# Design review: a helical minibinder for a bacterial cupin

The target is a bacterial cupin domain-containing protein, and the binder is 80 residues long. All structures and binding outcomes here are computed predictions, not measurements.

Target sequence: MKPINIKEKYTKFDTQWHPHQIALVDDMQVILAKISGEFVWHSHKNEDELFYVQRGTLYMRFRESGNLENEWSETVHEGEIIVVPKGVEHCPTTKDGEEVHLLLFEKQNTAHTGDVQHEKTQTEYPKI

Starting design: QTPLERLIKRLKRQMRRVARAINRADRRARRLRRMKKNSSSPEERAALTAAIKAAYDQGQEYQAQFFAVQAQLSAAENQQ

The two are predicted to dock like this:
Amino acid sequence: MKPINIKEKYTKFDTQWHPHQIALVDDMQVILAKISGEFVWHSHKNEDELFYVQRGTLYMRFRESGNLENEWSETVHEGEIIVVPKGVEHCPTTKDGEEVHLLLFEKQNTAHTGDVQHEKTQTEYPKI
Amino acid sequence: QTPLERLIKRLKRQMRRVARAINRADRRARRLRRMKKNSSSPEERAALTAAIKAAYDQGQEYQAQFFAVQAQLSAAENQQ
């Protein structure tokens, strides 16, 4: 095994909103992403998701499922993490055209559960 | 440049276009929520509630398109 240089891995892709896997830890994957603007509102039914801000400022917007009119947010500064619990709708957001760099830690798709495994096993991120 | 490289470039452009559509739907929903917050008319508030849901539903449709394109892009990249 060898150390992974995270800054070096960011030089290997430019595509925003397109996670790239850099490591596996058991059934969890470590992925890198570059984001700018506002993205999709989504939730993960069966998994928590960790976001670690490597560069810039992340504005993570939240809402309760089915409540389209009440949101709150947390500002996550460079060097900080936030864990989004399963079932919580969230929308990663950036401001002022800033490109924010994130490291995510989340379950990889697996074929042994009975919930959404077939959809997730069709979405394998590029490995770098 | 190879056909696979051209496909990857096309998918990246398509993914960016869909991402922009998602952002437009979200901005519209936020604008409508601000209008509703500032309205005292029951009829206007009801119409705004429906419009907010329509904007959310449109965003969900673009979201499905985005992930479909992302999956195609990943598959193409994994062929390299």

The binder lays two helices across a surface made mostly of loops. On helix 1, I22 rests on target V40, while D26, R30, R33 and K36 form salt bridges with target R61, E38, E71 and E69, respectively. On helix 2, Q63 hydrogen-bonds to the backbone of target W41, and F66 and F67 together cover target W17, F39 and V40. Each design is compared with its parent, the best design up to that point.

## Along helix 2

For N78S, predicted binding to the target is lower. N78, near the binder's C-terminus, only grazes target E124 and P126, and the shorter serine holds no lasting contact. Binder S74 gains a hydrogen bond to target H18 while binder E77 loses one, possibly a poor trade.

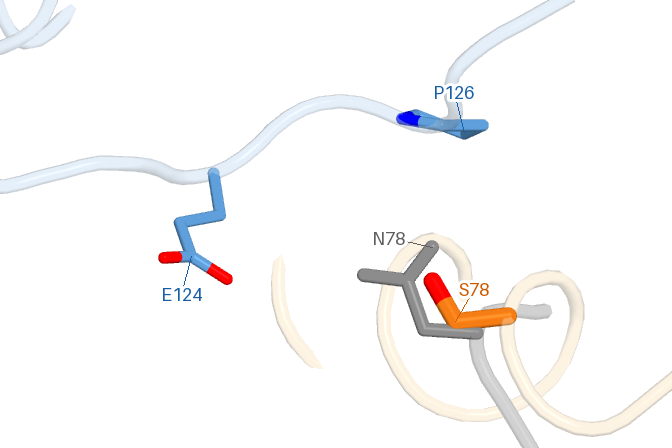
N78S beside target E124 and P126, with the old side chain gray, the new one orange and target residues blue. Only one of the repeated predictions is pictured each time, with dashes for its possible hydrogen bonds; only those that persist from model to model count as bonds in the text.

Predicted affinity for the S74L variant goes down. Serine sits at the edge of contact, whereas leucine presses against target T123, Y125 and P126. Binder Q70 loses its hydrogen bond to the backbone of target W17, so the extra bulk may disturb the neighboring fit.

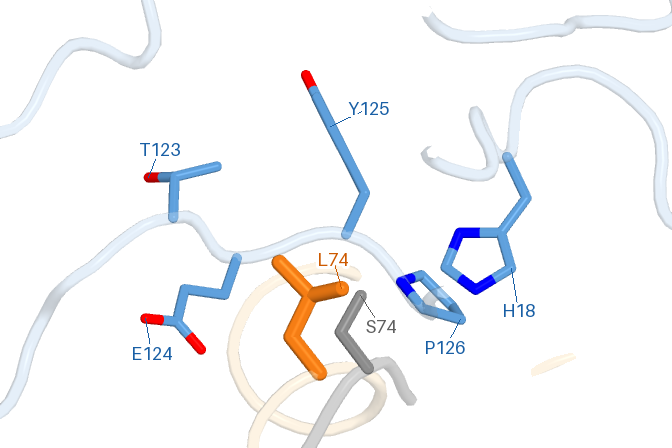
S74L with target H18 and T123 through P126.

The binder with T49I+F66L should bind far less avidly than the parent. In the parent, T49 skims target E69 and F66 lies against target W17 and F39. The variant cannot be placed reliably, so its contacts are unknown. Lost aromatic packing is a plausible cause, but neither swap is tested alone.

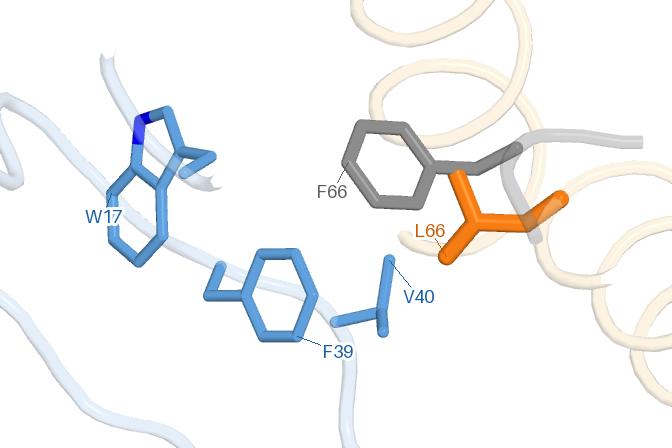
F66L with target W17, F39 and V40.

The expected consequence of I52F is weakened binding. Isoleucine touches target E69, and the larger ring also reaches target L68. On the other helix, however, N23 loses its hold on target E38, suggesting that accommodating the ring shifts the binder.

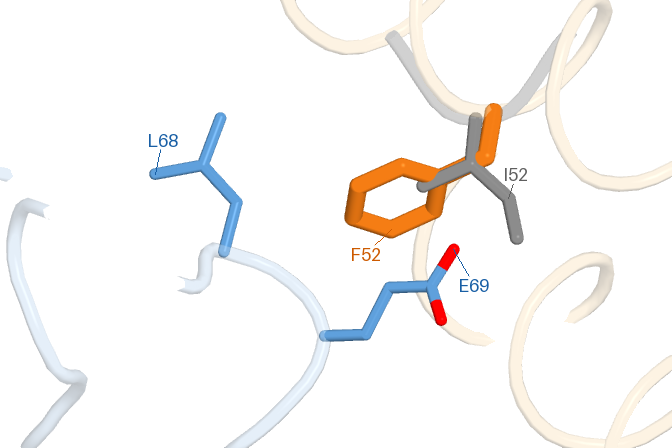
I52F beside target L68 and E69.

## Around target E38 to H42

The modeled affinity conferred by I22H exceeds that of the parent. Histidine keeps the contact with target V40, adds packing against target W41 and hydrogen-bonds to that residue's backbone. Isoleucine's side chain cannot make such a bond, which may explain the gain despite some lost packing elsewhere. I22H is carried forward.

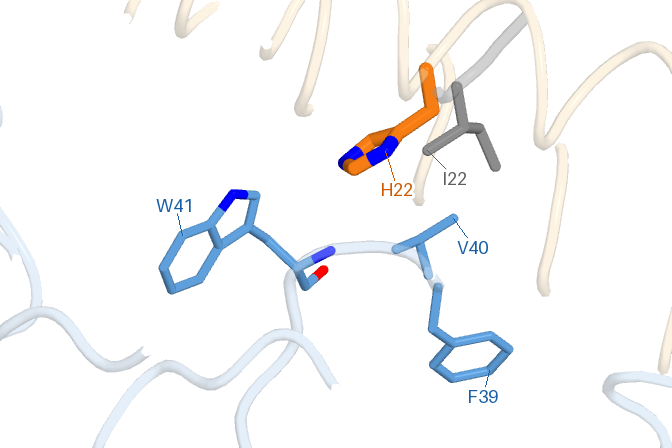
I22H with target F39, V40 and W41.

Introducing N23Q leaves predicted affinity about unchanged. The longer amide still lies against target E38 but gives up the hydrogen bond to its backbone, apparently at little cost.

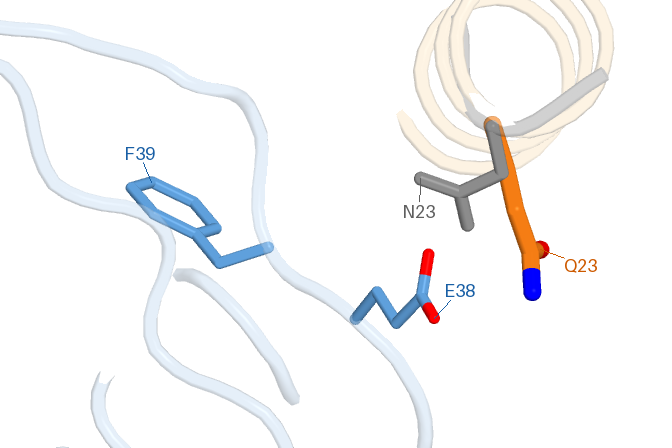
N23Q beside target E38 and F39.

For H22E, computed binding is roughly steady. Glutamate loses the packing on target W41 but keeps both the backbone hydrogen bond there and the contact with target V40. Those shared features may matter more than the ring. The parent retains H22.

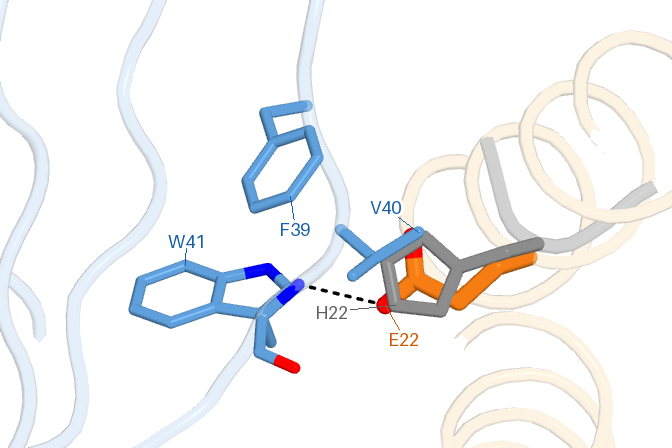
H22E with target F39, V40 and W41.

Predicted affinity for the F67Y variant stays about the same. Tyrosine preserves the ring's contacts with target F39, V40 and H42 and also reaches target H112. The hydroxyl seems tolerated without clear benefit, and F67 stays.

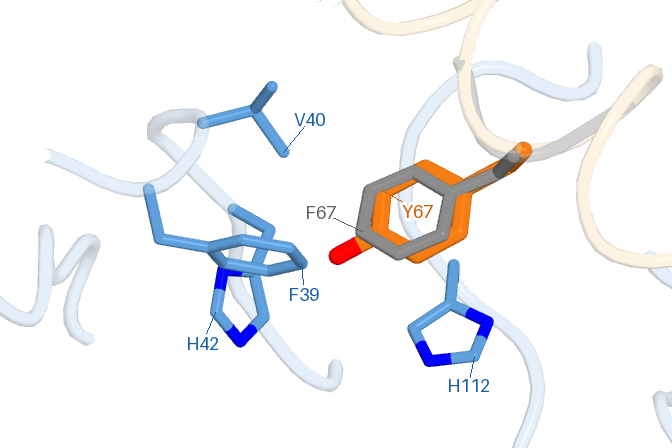
F67Y among target F39, V40, H42 and H112.

The binder with Q63T should bind more avidly than the parent. Threonine keeps the hydrogen bond to the backbone of target W41 and adds packing against target V40 and T113, while binder Y56 gains a hydrogen bond to target E89. A compact side chain offering both a hydroxyl and a methyl seems to suit this spot. The parent becomes I22H+Q63T.

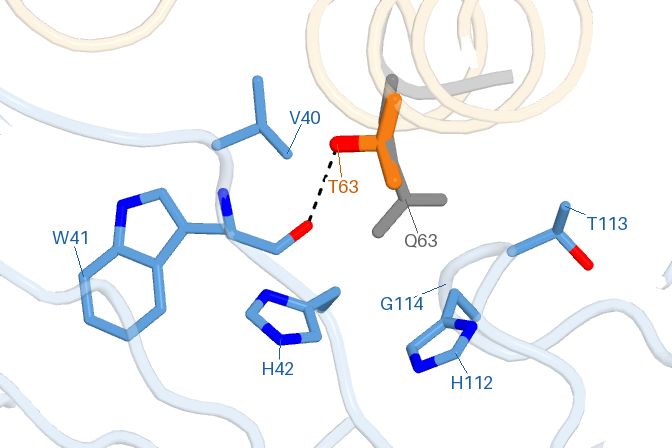
Q63T with target V40 through H42 and H112 through G114.

## The central patch and its flanks

The expected consequence of D26L+Q70S is greatly weakened binding. Leucine still touches target W41 but loses aspartate's hydrogen bond to it and the salt bridge with target R61. Serine gives up glutamine's bond to the backbone of target W17 and merely brushes target H18. Both helices lose polar contacts, and the cost cannot be assigned to one swap.

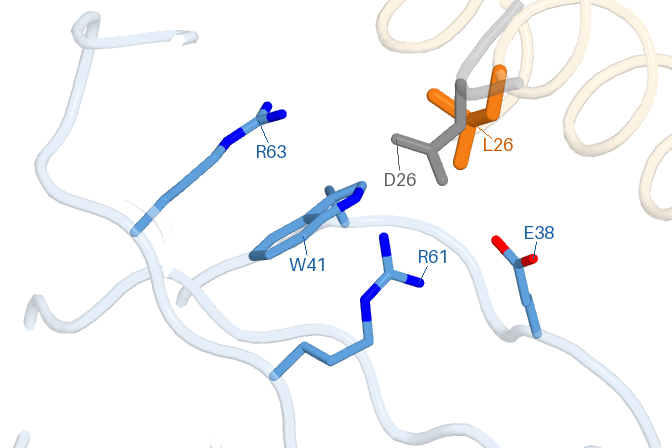
D26L with target E38, W41, R61 and R63.

The modeled affinity conferred by I52R+T63Y trails the parent's by a wide margin. Arginine turns a marginal contact into a salt bridge with target E69 and a bond to the backbone of target L68. Tyrosine lies against target V40 and H42 but lacks threonine's bond to target W41, and binder R33 switches its salt bridge from target E71 to E69. An oversized residue at binder position 63 is one possible explanation, though either swap could contribute.

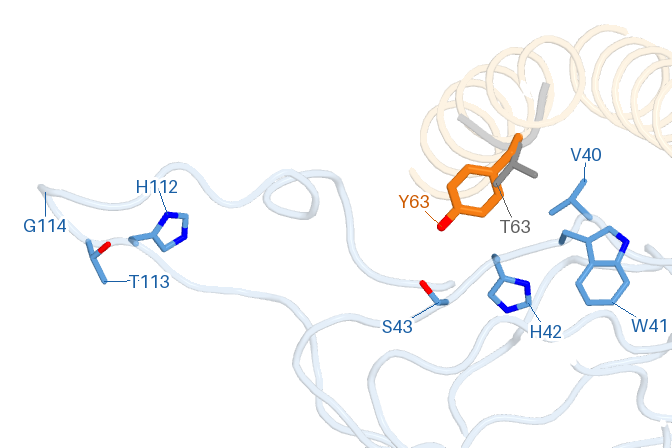
T63Y with target V40 through S43 and H112 through G114.

Introducing F67T decreases predicted affinity. In this parent the ring nestles among target F39, V40, H42, H112 and T113, whereas threonine only grazes target Q122. Binder A19 and F66 also lose contact with target W17. Threonine is probably too small to fill the site.

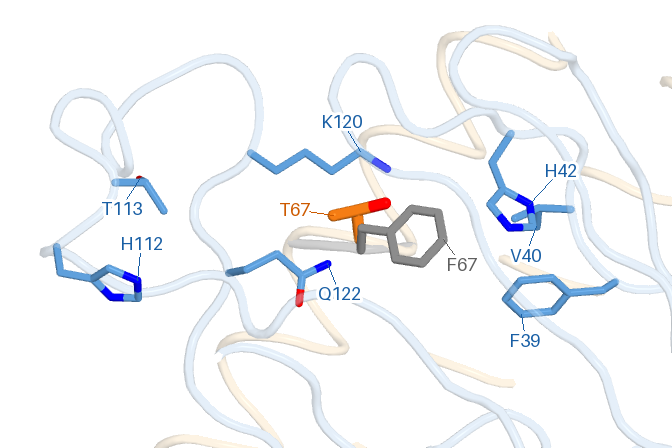
F67T with target residues including F39, V40, H42, H112, T113 and Q122.

For Q70H, computed binding is lower. Histidine hydrogen-bonds to target H18 and lies against target H18, P19 and Y125. Glutamine's bond to the backbone of target W17 disappears, as does the packing of binder A19 and F66 on that tryptophan. The new contacts apparently do not make up for these losses.

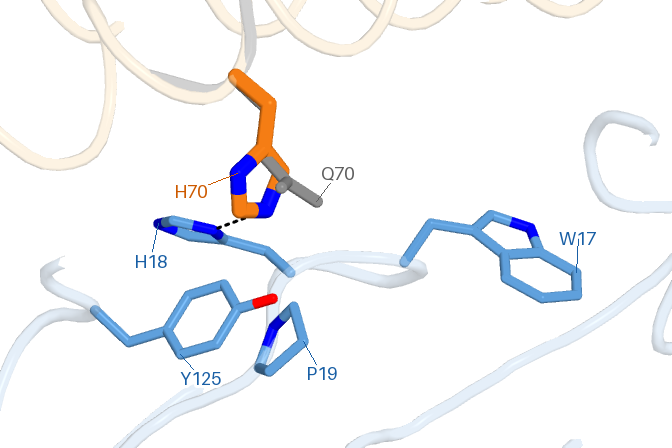
Q70H with target W17, H18, P19 and Y125.

Predicted affinity for the L32A variant stays about the same. Neither side chain at this helix 1 position makes lasting contact with the target, which fits a neutral result. The parent is unchanged.

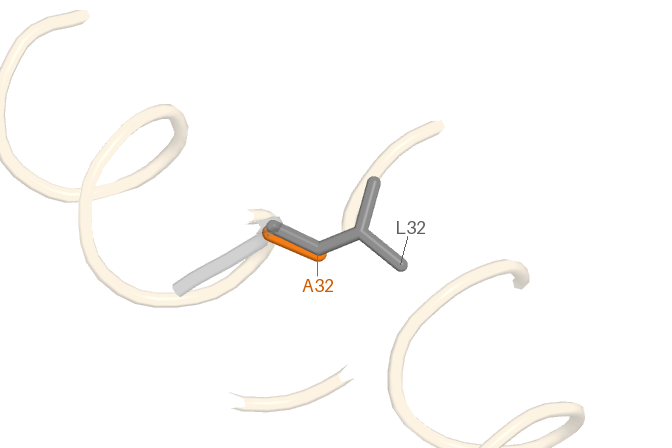
L32A, with no target residue close enough to be drawn.

The binder with T63E should bind less avidly than the parent. Glutamate touches target W41 and H42 but loses threonine's backbone hydrogen bond and its packing on target V40 and T113. It also brings a negative charge near target E89, where repulsion is likely.

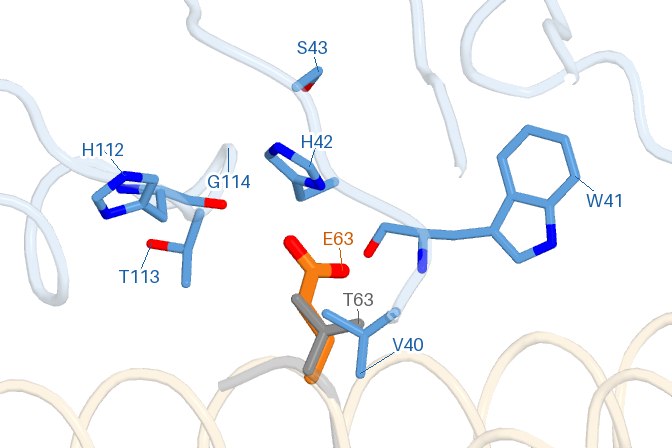
T63E with target V40 through S43 and H112 through G114.

The expected consequence of N23Q+A71G is roughly preserved binding. This time glutamine keeps the bond to the backbone of target E38 and loses the packing. A71 only skims target T121 and T123, so glycine has little contact to give up. Neither swap is kept.

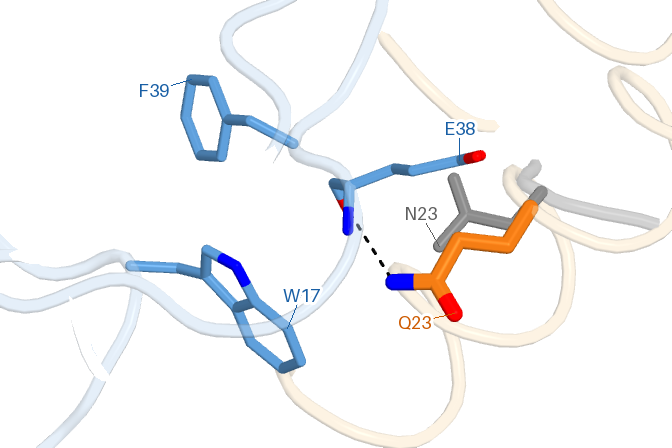
N23Q with target W17, E38 and F39.

The modeled affinity conferred by F67H trails that of the parent. Histidine retains just a faint contact with target H42 in place of phenylalanine's broad packing. Taken with the tyrosine and threonine designs, this suggests that the site prefers a larger, more hydrophobic ring.

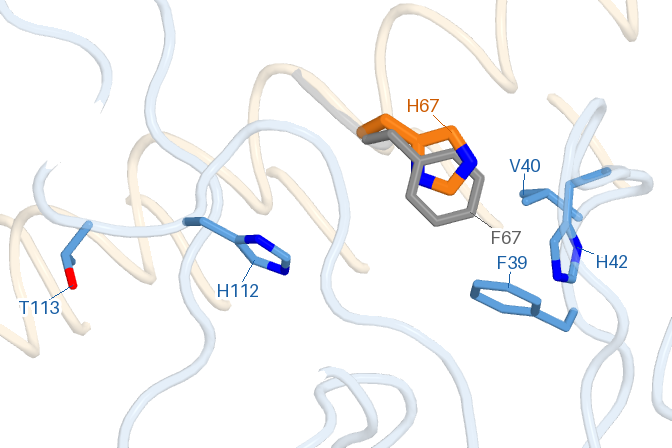
F67H among target F39, V40, H42, H112 and T113.

## Helix 1 near target R63 and L68

Introducing A29L+L32A increases predicted affinity, and both swaps are kept. A29 has no lasting target contact, while leucine just reaches target R63 and L68. Binder position 32 remains out of contact. Since L32A alone is neutral on the same parent, the gain probably comes from A29L or from the pairing, though such light contact does not fully explain it.

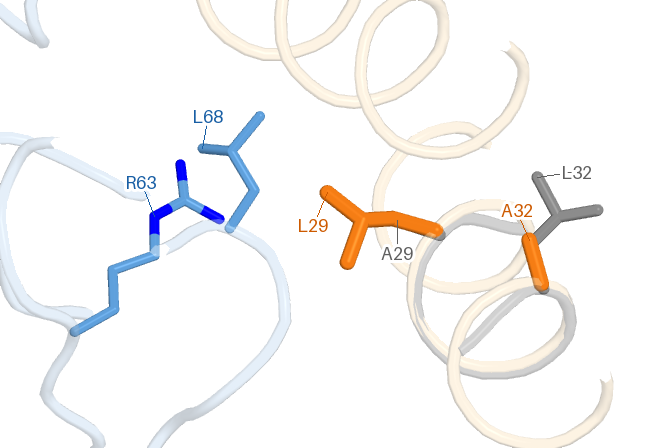
A29L+L32A with target R63 and L68.

## The interface as a whole

The best design overall is I22H+A29L+L32A+Q63T. It is predicted to bind far better than the starting design, and its interface is modeled with confidence.

Final sequence: QTPLERLIKRLKRQMRRVARAHNRADRRLRRARRMKKNSSSPEERAALTAAIKAAYDQGQEYTAQFFAVQAQLSAAENQQ

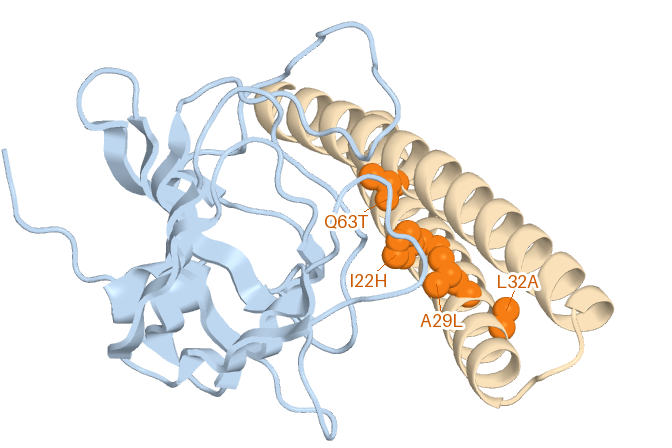
The final complex, with the target pale blue, the binder pale orange and the side chains that differ from the start as orange spheres.

The predictions favor a binder that packs around target V40 and hydrogen-bonds to the backbone of target W41 from both helices. Histidine or glutamate serves at binder position 22, and threonine does best of the residues tried at 63. Next to them, position 67 calls for phenylalanine or tyrosine, and 70 for a glutamine that reaches the backbone of target W17. Binder F66 and D26 also look worth keeping, for aromatic packing and a salt bridge respectively, although the evidence for each comes from paired swaps.

Toward the edges, the predictions favor binder L29 together with A32, and retaining I52, S74 and N78, while position 23 accepts either amide. They argue against a small or polar replacement for the ring at 67, an acid or possibly a bulky ring at 63, and extra bulk at 52 or 74. Added contact at the rim is best avoided when it costs existing hydrogen bonds to the target's backbone.